Biochemist: What are the two sequences?

Structural biologist: The target is an arthropod alpha-actinin-like protein: MGELRGLKALEAWSRKATDGYKGVKVCNLTTSWRDGLAFCALIHHFRPDLIEFDSLTKENALFNNQLAFSVAAKHLGVTALLDAEDMVTCAEPDLWSVATYLSQFYEVFEGSKHRTTTTDKPSTQPSNH

The starting binder is a nanobody: QVQLQESGGGLVQAGGSLRLSCAASGSISRVYGMGWYRQAPGKQRELVAHSDSDGSTKYADSVKGRFTISRDNAKNTVYLQMNSLKPEDTAVYYCNALIELESGKVAQYWGQGTQVTVSS

Co-folded model of the target and the binder:
């Protein structure tokens, strides 16, 4: 990617992380996220132990979003700031809500690289899956 | 560093009004959006209202018609006018902002929370 800033950099990051996932093509921070597959792919890319991606279908959009938000909250400390029903019923999800939610994933997966090792948490801390 | 400073919470009788404010300060290049979430005891934090830099707004269904979000972009400040308050609106209200730092990094920030208590 070229030199990107702000939300375009967040979008590019999420697109790169989800590249190669069947049924997932991140083109924006709104409609590309409606069916929940991109959220599940993002989680799977960094934590493949948490999601069985190959079992998911685009048609189960409500379930996909519920799964992603639940897994992220329980295992990654990502606060569930989006509503799964809202994602599937709104033709265009709110940009700022999606970007705010995604910025949590960026902090969890990339932000710890700049923190001291004494603040790192074990990857198996949420071991009840 | 960015800080969010909230004000305006308190105790009010049902049917009353409160106005919350939240100002963002620090090394800010751009504010993409600001909004309010709330959390009642034993419940998940939920969106109340959000306003983006283009003036687009979003409200939770439970507050539509009663709450109004507004922003002063020159001051990086968001307001929540809460009218016709109900006991169900009792919660800690958190300011949230999605901010581009001068480095180009996008990060979210939270205020400390302000208690709103609506008595019947």
């Amino acid at each position: 990617m070229g030199e990107l800033r702000g939300l375009k950099a967040l979008e590019a990051w999420s697109r790169k992380a989800t590249d190669g996932y069947k049924g997932v093509k991140v083109c924006n921070l709104t409609t590309s996220w409606r069916d929940g597959l991109a959220f599940c792919a993002l989680i799977h890319h960094f934590r493949p132990d948490l999601i069985e991606f190959d079992s998911l279908t685009k048609e189960n959009a409500l379930f996909n979003n519920q799964l992603a938000f639940s897994v992220a909250a329980k295992h990654l400390g990502v606060t569930a700031l989006l509503d799964a029903e809202d994602m599937v019923t709104c033709a265009e999800p709110d940009l700022w809500s999606v970007a705010t939610y995604l910025s949590q994933f960026y902090e969890v997966f990339e932000g710890s690289k700049h923190r001291t090792t004494t603040t790192d948490k074990p990857s198996t801390q949420p071991s009840n899956h | 560093q960015v800080q969010l400073q909230e004000s305006g919470g308190g105790l009010v009788q049902a049917g009353g009004s409160l106005r919350l404010s939240c100002a963002a300060s620090g090394s800010i290049s751009r504010v993409y959006g600001m909004g309010w979430y709330r959390q009642a005891p034993g419940k998940q934090r939920e969106l109340v209202a959000h306003s983006d830099s283009d003036g687009s707004t979003k409200y939770a269904d439970s507050v539509k018609g009663r709450f109004t979000i507004s922003r002063d972009n020159a001051k990086n400040t968001v307001y929540l006018q809460m009218n016709s308050l109900k006991p169900e609106d009792t919660a800690v209200y958190y300011c949230n902002a999605l901010i581009e730092l001068e480095s180009g990094k996008v990060a979210q920030y939270w205020g400390q929370g302000t208690q709103v208590t609506v008595s019947s």

Biochemist: And the site?

Structural biologist: It combines helical residues of the target, including Leu7, Trp96, Thr100, Tyr106 and Glu107, with loop residues such as Arg5, Gly6, Leu81 and Asp94. Numbering is sequential along each chain, not by antibody convention. All structures and binding outcomes here are computed by a prediction model rather than measured.

Biochemist: What does the binder's lysine 105 to valine, in CDR3, do?

Structural biologist: It is predicted to improve binding greatly. The starting nanobody has no reliable placement on the target, whereas this candidate docks with Val105 against the target's Tyr106. A compact hydrophobic group probably suits that ring better than a flexible, charged one. This becomes the parent sequence, the best so far, on which further substitutions are made and judged.

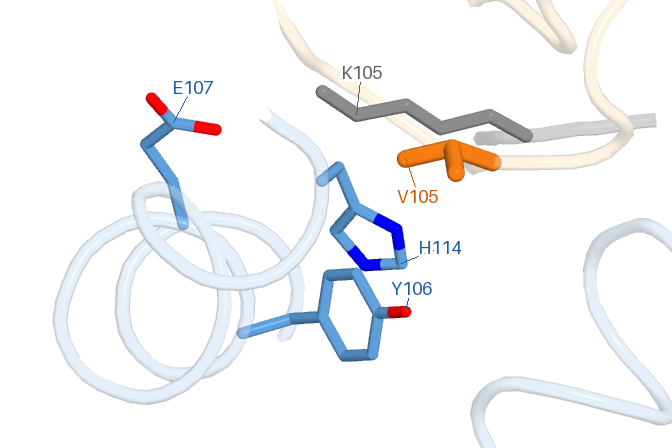
Lysine 105 to valine near the target's Tyr106, Glu107 and His114, with the old side chain gray, the new orange and target residues blue. Throughout, dashed lines are the polar contacts of just the one model drawn; the text goes by what most predictions agree on, which may be fewer bonds.

Biochemist: What about serine 29 to phenylalanine, in CDR1?

Structural biologist: That is predicted to improve binding and is kept. Serine only grazes the target's Arg5, while phenylalanine rests against it, and aromatic rings are good partners for arginine. The binder's Glu100 also gains contact with Arg5, and its Leu101 gains a backbone hydrogen bond there.

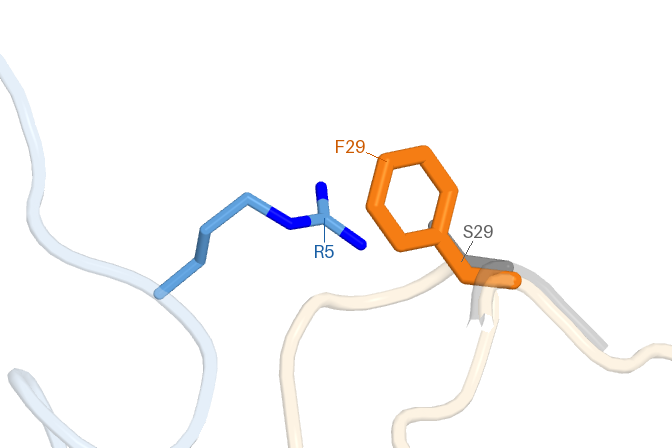
Serine 29 to phenylalanine, with the target's Arg5.

Biochemist: And glutamine 108 to alanine, in CDR3?

Structural biologist: The change is predicted to improve binding, so it joins the parent sequence. Glutamine lies against the target's Thr100 and Gln104; alanine instead hydrogen-bonds through its backbone to the target's Ser103. The smaller residue may let the nanobody settle closer, since its Tyr32 now reaches Trp96 and its framework Gln44 reaches Ala80 and the Leu82 backbone.

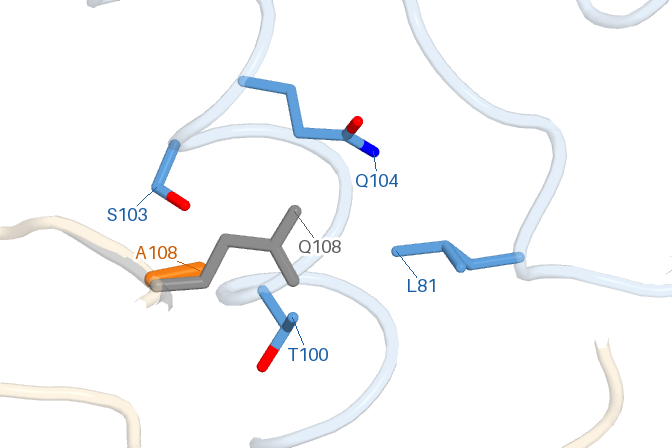
Glutamine 108 to alanine, with the target's Leu81, Thr100, Ser103 and Gln104.

Biochemist: How does lysine 58 to arginine fare in CDR2?

Structural biologist: Predicted binding is essentially unchanged. Either positive side chain sits against the target's Asp94, although the binder's His50 loses its packing there. Arginine offers no evident advantage, and lysine stays.

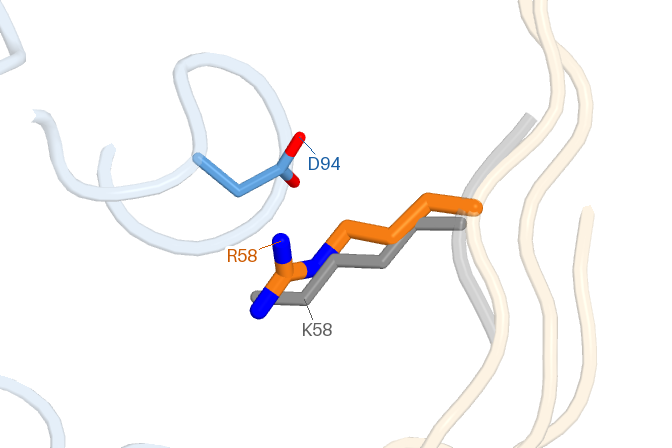
Lysine 58 to arginine, with the target's Asp94.

Biochemist: Suppose CDR3's leucine 101 goes to proline?

Structural biologist: That is predicted to impair binding severely. Leucine's backbone hydrogen-bonds to the target's Arg5, while proline makes no lasting contact. The binder's Glu100 also leaves Arg5 and Gly6, and its Tyr32 loses a hydrogen bond to the Leu7 backbone. Proline lacks an amide hydrogen and restricts the chain, so it may distort this whole stretch. Leucine remains.

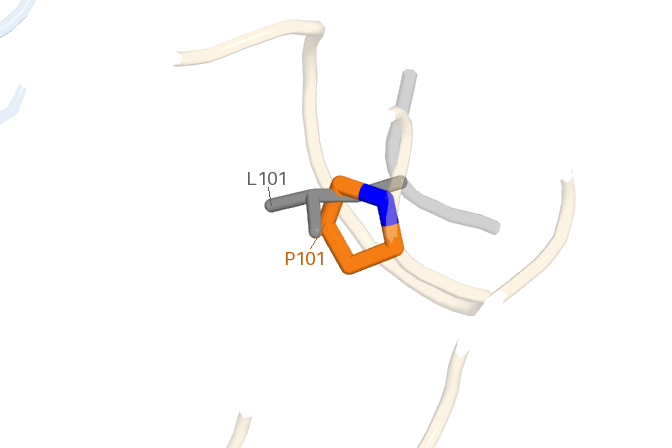
Leucine 101 to proline, with no target residue near enough to draw.

Biochemist: What happens with tyrosine 32 to isoleucine and glycine 33 to aspartate in CDR1, plus alanine 107 to arginine in CDR3?

Structural biologist: Together they are predicted to improve binding, and all three are carried forward. Ile32 keeps tyrosine's packing on the target's Leu7 and Trp96, but gives up its Gly6 contact and hydrogen bond to Leu7. Asp33 lies against Trp96, which glycine only brushes. Arg107 forms a salt bridge with the target's Glu107, where alanine merely skims the target's Ser103. The new contacts apparently outweigh the losses, which include binder His50 packing on Asp94 and Leu98 on Trp96, but no single substitution can take the credit.

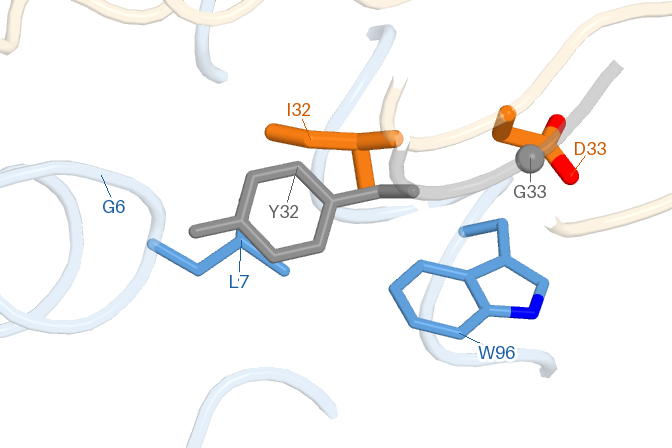
Tyrosine 32 to isoleucine and glycine 33 to aspartate, with the target's Gly6, Leu7 and Trp96.

Biochemist: What of glycine 104 to aspartate, in CDR3?

Structural biologist: It is predicted to impair binding, so glycine stays. Gly104 makes a backbone-to-backbone hydrogen bond with the target's Gly6, which aspartate hardly reaches. The nanobody shifts, and its Glu102 loses a backbone hydrogen bond to Arg5. A side chain here may be hard to accommodate without moving the binder.

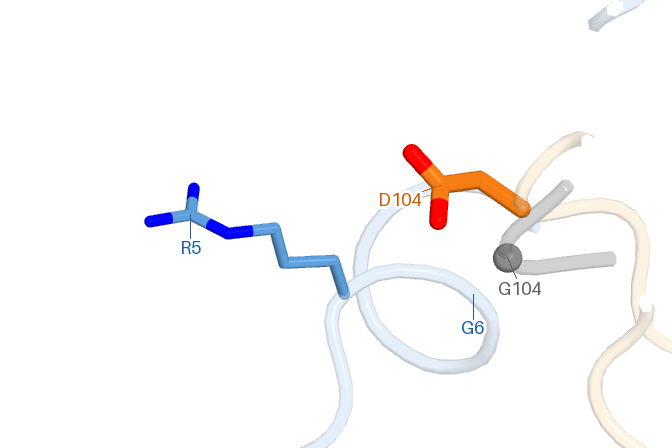
Glycine 104 to aspartate, with the target's Arg5 and Gly6.

Biochemist: And next door, serine 103 to aspartate?

Structural biologist: Binding is predicted to stay much the same. Both residues make only glancing contact with the target's Arg5, so the added negative charge gains no salt bridge. The parent sequence keeps serine.

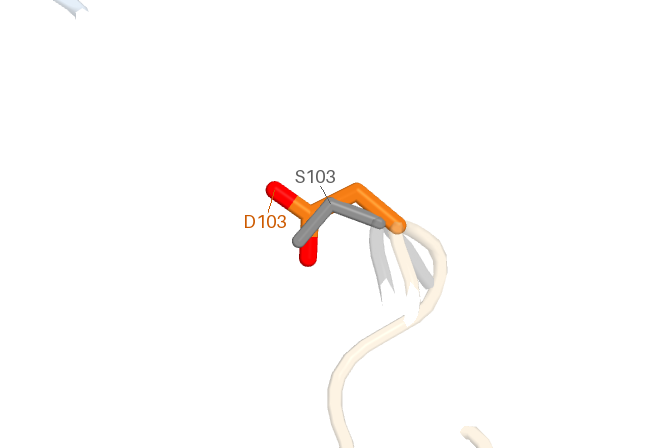
Serine 103 to aspartate, with no target residue within drawing range.

Biochemist: What if valine 105 goes to lysine, arginine 107 to alanine and alanine 108 to glutamine?

Structural biologist: Restoring those starting residues is predicted to impair binding drastically, and the candidate is dropped. No dependable docking remains. The parent sequence has Val105 on the target's Tyr106, Arg107 paired with Glu107, and Ala108 by now only lightly touching Thr100 and Ser103. The CDR1 substitutions apparently cannot hold the complex without this CDR3 segment.

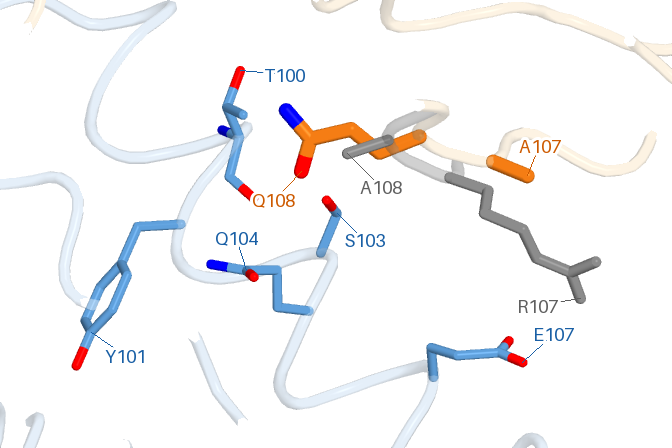
Alanine 108 to glutamine and arginine 107 to alanine, overlaid on the parent sequence's pose, with the target's Thr100, Tyr101, Ser103, Gln104 and Glu107.

Biochemist: How about aspartate 52 to leucine, in CDR2?

Structural biologist: The prediction is for no real change in binding. Aspartate both touches the target's Trp96 and hydrogen-bonds to it; leucine keeps only the packing. Hydrophobic contact may compensate for the lost bond. Aspartate is retained.

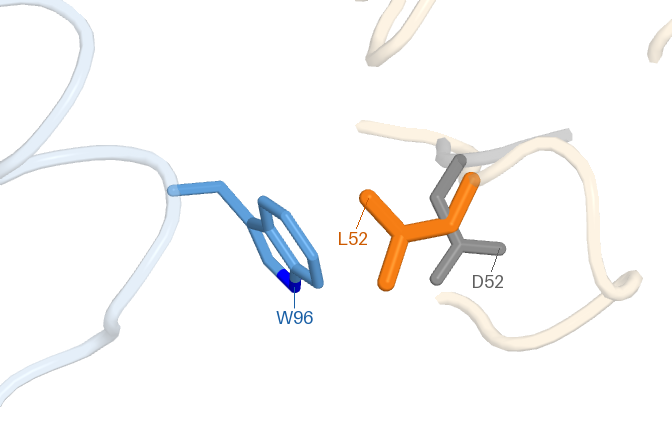
Aspartate 52 to leucine, with the target's Trp96.

Biochemist: And serine 103 to valine, in CDR3?

Structural biologist: This is predicted to impair binding sharply, so serine stays. The model no longer places the nanobody with any certainty, which serine's faint contact with the target's Arg5 does not explain. Since aspartate is tolerated, the loop may need a small polar residue, or a backbone shape that branched valine disfavors.

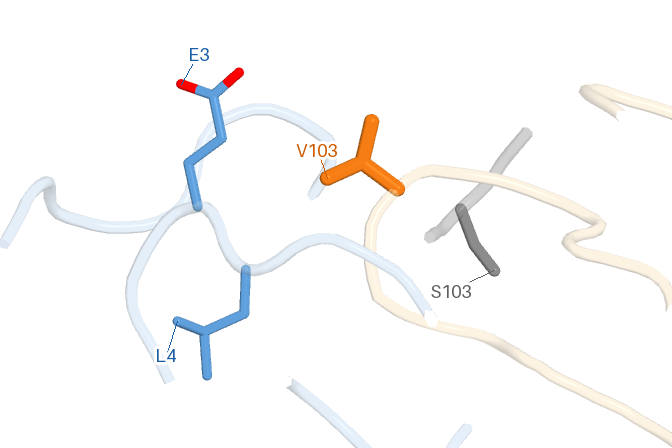
Serine 103 to valine, with the target's Glu3 and Leu4.

Biochemist: What comes of valine 106 to proline, in the same loop?

Structural biologist: Proline is predicted to impair binding and is not adopted. Valine covers the target's Gly6 and Leu7, proline only Gly6, and the binder's Leu98 comes off Thr100. Its Val105 gains contact with Leu10 and its Ala108 a backbone hydrogen bond to the target's Ser103, but these seemingly cannot repay the lost packing.

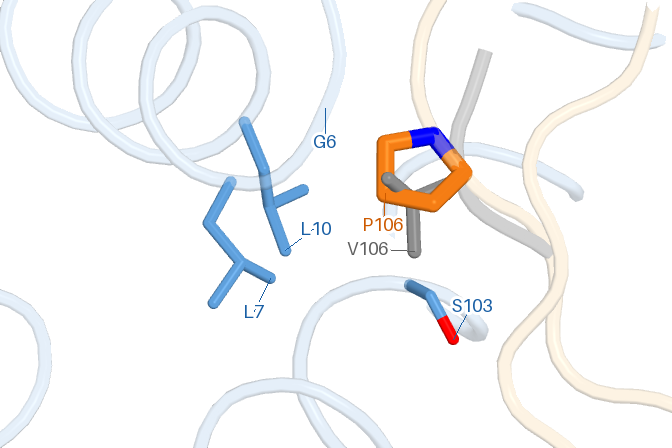
Valine 106 to proline, with the target's Gly6, Leu7, Leu10 and Ser103.

Biochemist: And tyrosine 109 to glutamine, at the end of CDR3?

Structural biologist: Predicted binding holds about level. Neither residue keeps in contact with the target, and although the binder's Ala108 picks up its backbone hydrogen bond to the target's Ser103, no benefit follows. Tyrosine remains.

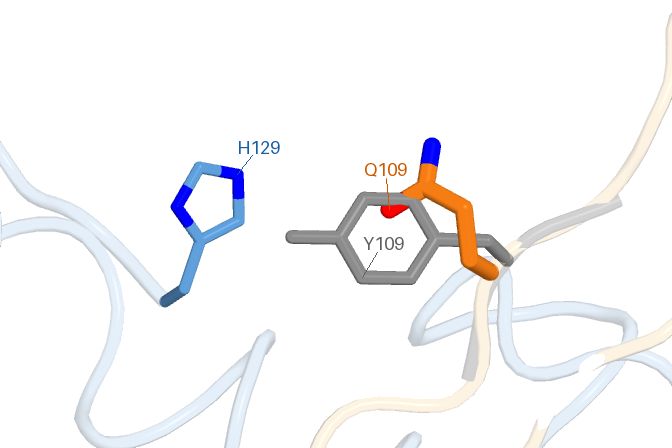
Tyrosine 109 to glutamine, with the target's His129.

Biochemist: How do isoleucine 32 to valine, leucine 101 to alanine and glycine 104 to arginine fare together?

Structural biologist: They are predicted to impair binding, and none is kept. Val32 preserves the contacts with the target's Leu7 and Trp96, but Ala101 loses leucine's backbone hydrogen bond to Arg5. Arg104 retains the Gly6 backbone bond and adds a salt bridge to the target's Glu3, yet presses against the like-charged Arg5. The nanobody shifts, and its Val105 picks up Leu10. Repulsion or the lost bond could be responsible; this candidate cannot separate them.

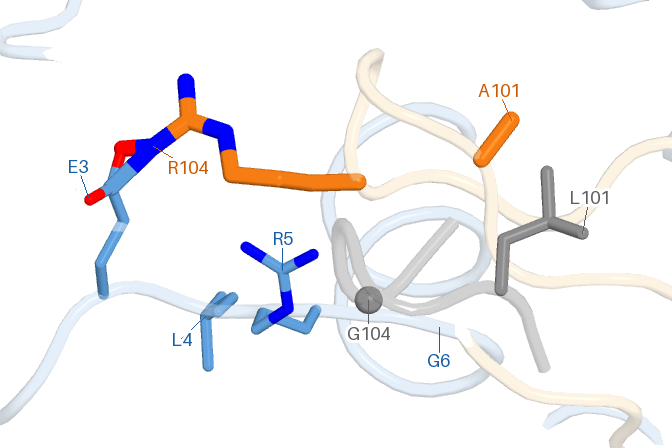
Glycine 104 to arginine and leucine 101 to alanine, with the target's Glu3, Leu4, Arg5 and Gly6.

Biochemist: What does histidine 50 to threonine do in CDR2?

Structural biologist: It is predicted to impair binding. Histidine hydrogen-bonds to the target's Asp94 and leans on Trp96, whereas threonine holds on to neither, probably because it is too short. Histidine stays.

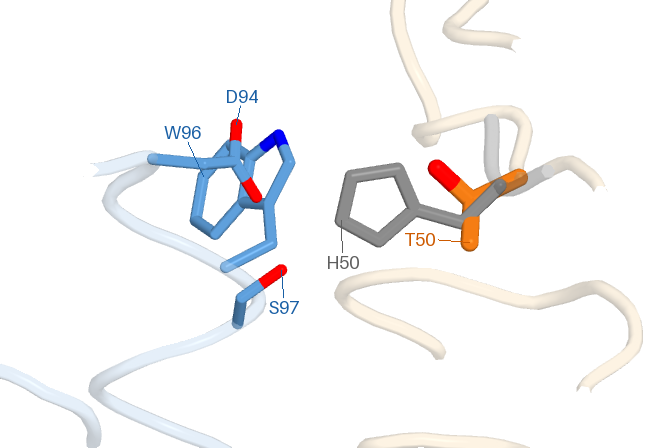
Histidine 50 to threonine, with the target's Asp94, Trp96 and Ser97.

Biochemist: And aspartate 33 to tyrosine in CDR1, with asparagine 96 to glutamine and valine 105 to isoleucine in CDR3?

Structural biologist: The combination is predicted to impair binding and is set aside. Tyr33 still contacts the target's Trp96 and adds hydrogen bonds to its backbone and to Thr100. Gln96, like asparagine, just grazes Thr100, and Ile105 adds the target's His114 to its Tyr106 contact. However, the binder's Leu98 loses its packing on Thr100. The extra bulk may displace it, but the contacts do not clearly explain the result.

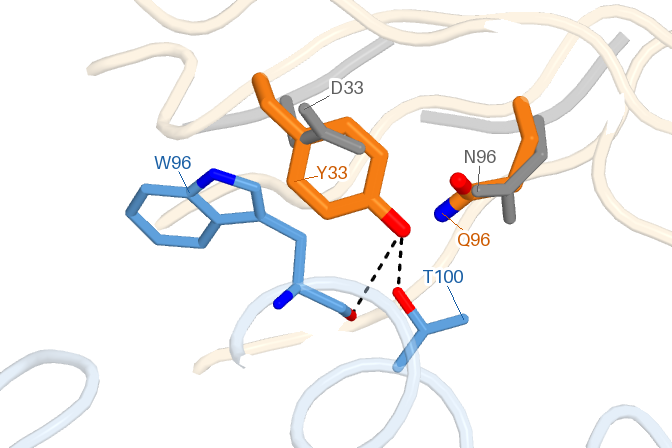
Aspartate 33 to tyrosine and asparagine 96 to glutamine, with the target's Trp96 and Thr100.

Biochemist: What about leucine 98 to serine, glycine 104 to aspartate and arginine 107 to serine, all in CDR3?

Structural biologist: That candidate is predicted to impair binding heavily and is discarded. It has no trustworthy docking position. In the parent sequence, Leu98 covers the target's Ala99 and Thr100, Gly104 bonds to Gly6, and Arg107 pairs with Glu107. Asp104 alone is less damaging, so the serines probably add to the loss, though their shares are unknown.

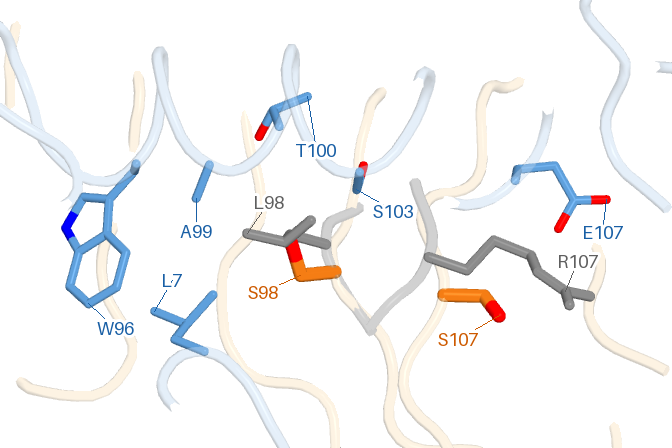
Leucine 98 to serine and arginine 107 to serine, overlaid on the parent sequence's pose, with the target's Leu7, Trp96, Ala99, Thr100, Ser103 and Glu107.

Biochemist: Which design is best overall?

Structural biologist: The one carrying Phe29, Ile32, Asp33, Val105, Arg107 and Ala108. It is predicted to bind far better than the start, with a confidently modelled interface: QVQLQESGGGLVQAGGSLRLSCAASGSIFRVIDMGWYRQAPGKQRELVAHSDSDGSTKYADSVKGRFTISRDNAKNTVYLQMNSLKPEDTAVYYCNALIELESGVVRAYWGQGTQVTVSS

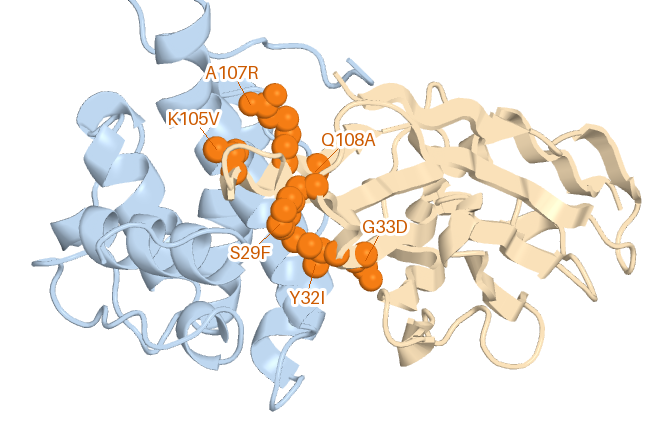
The final complex, with the target pale blue, the binder pale orange and side chains that differ from the start as orange spheres.

Biochemist: So what does this target want from a binder?

Structural biologist: The predictions favor a CDR3 whose backbone, at 101, 102 and 104, hydrogen-bonds to the target's Arg5 and Gly6, with an aromatic residue at binder position 29 and Glu100's salt bridge also engaging Arg5. They favor compact hydrophobic residues at 105 and 106, facing the target's Tyr106 and Leu7, and a small one at 108. Leucine at 98 covers the target's Ala99 and Thr100, and arginine at 107 complements its Glu107, though neither is tested alone.

The target's Trp96 is surrounded by the binder's Ile32, Asp33, His50 and Asp52, with histidine favored for also reaching Asp94. Framework residues Tyr37, Gln44, Arg45 and Trp110 meet the target's loop around Leu81, but their preferences are untested. Binder positions 52, 58 and 109 tolerate the alternatives tried.

The predictions argue against proline at 101 or 106, valine at 103, threonine at 50, lysine at 105 and replacing Gly104 with a charged residue. They also favor preserving the existing fit over simply adding contacts.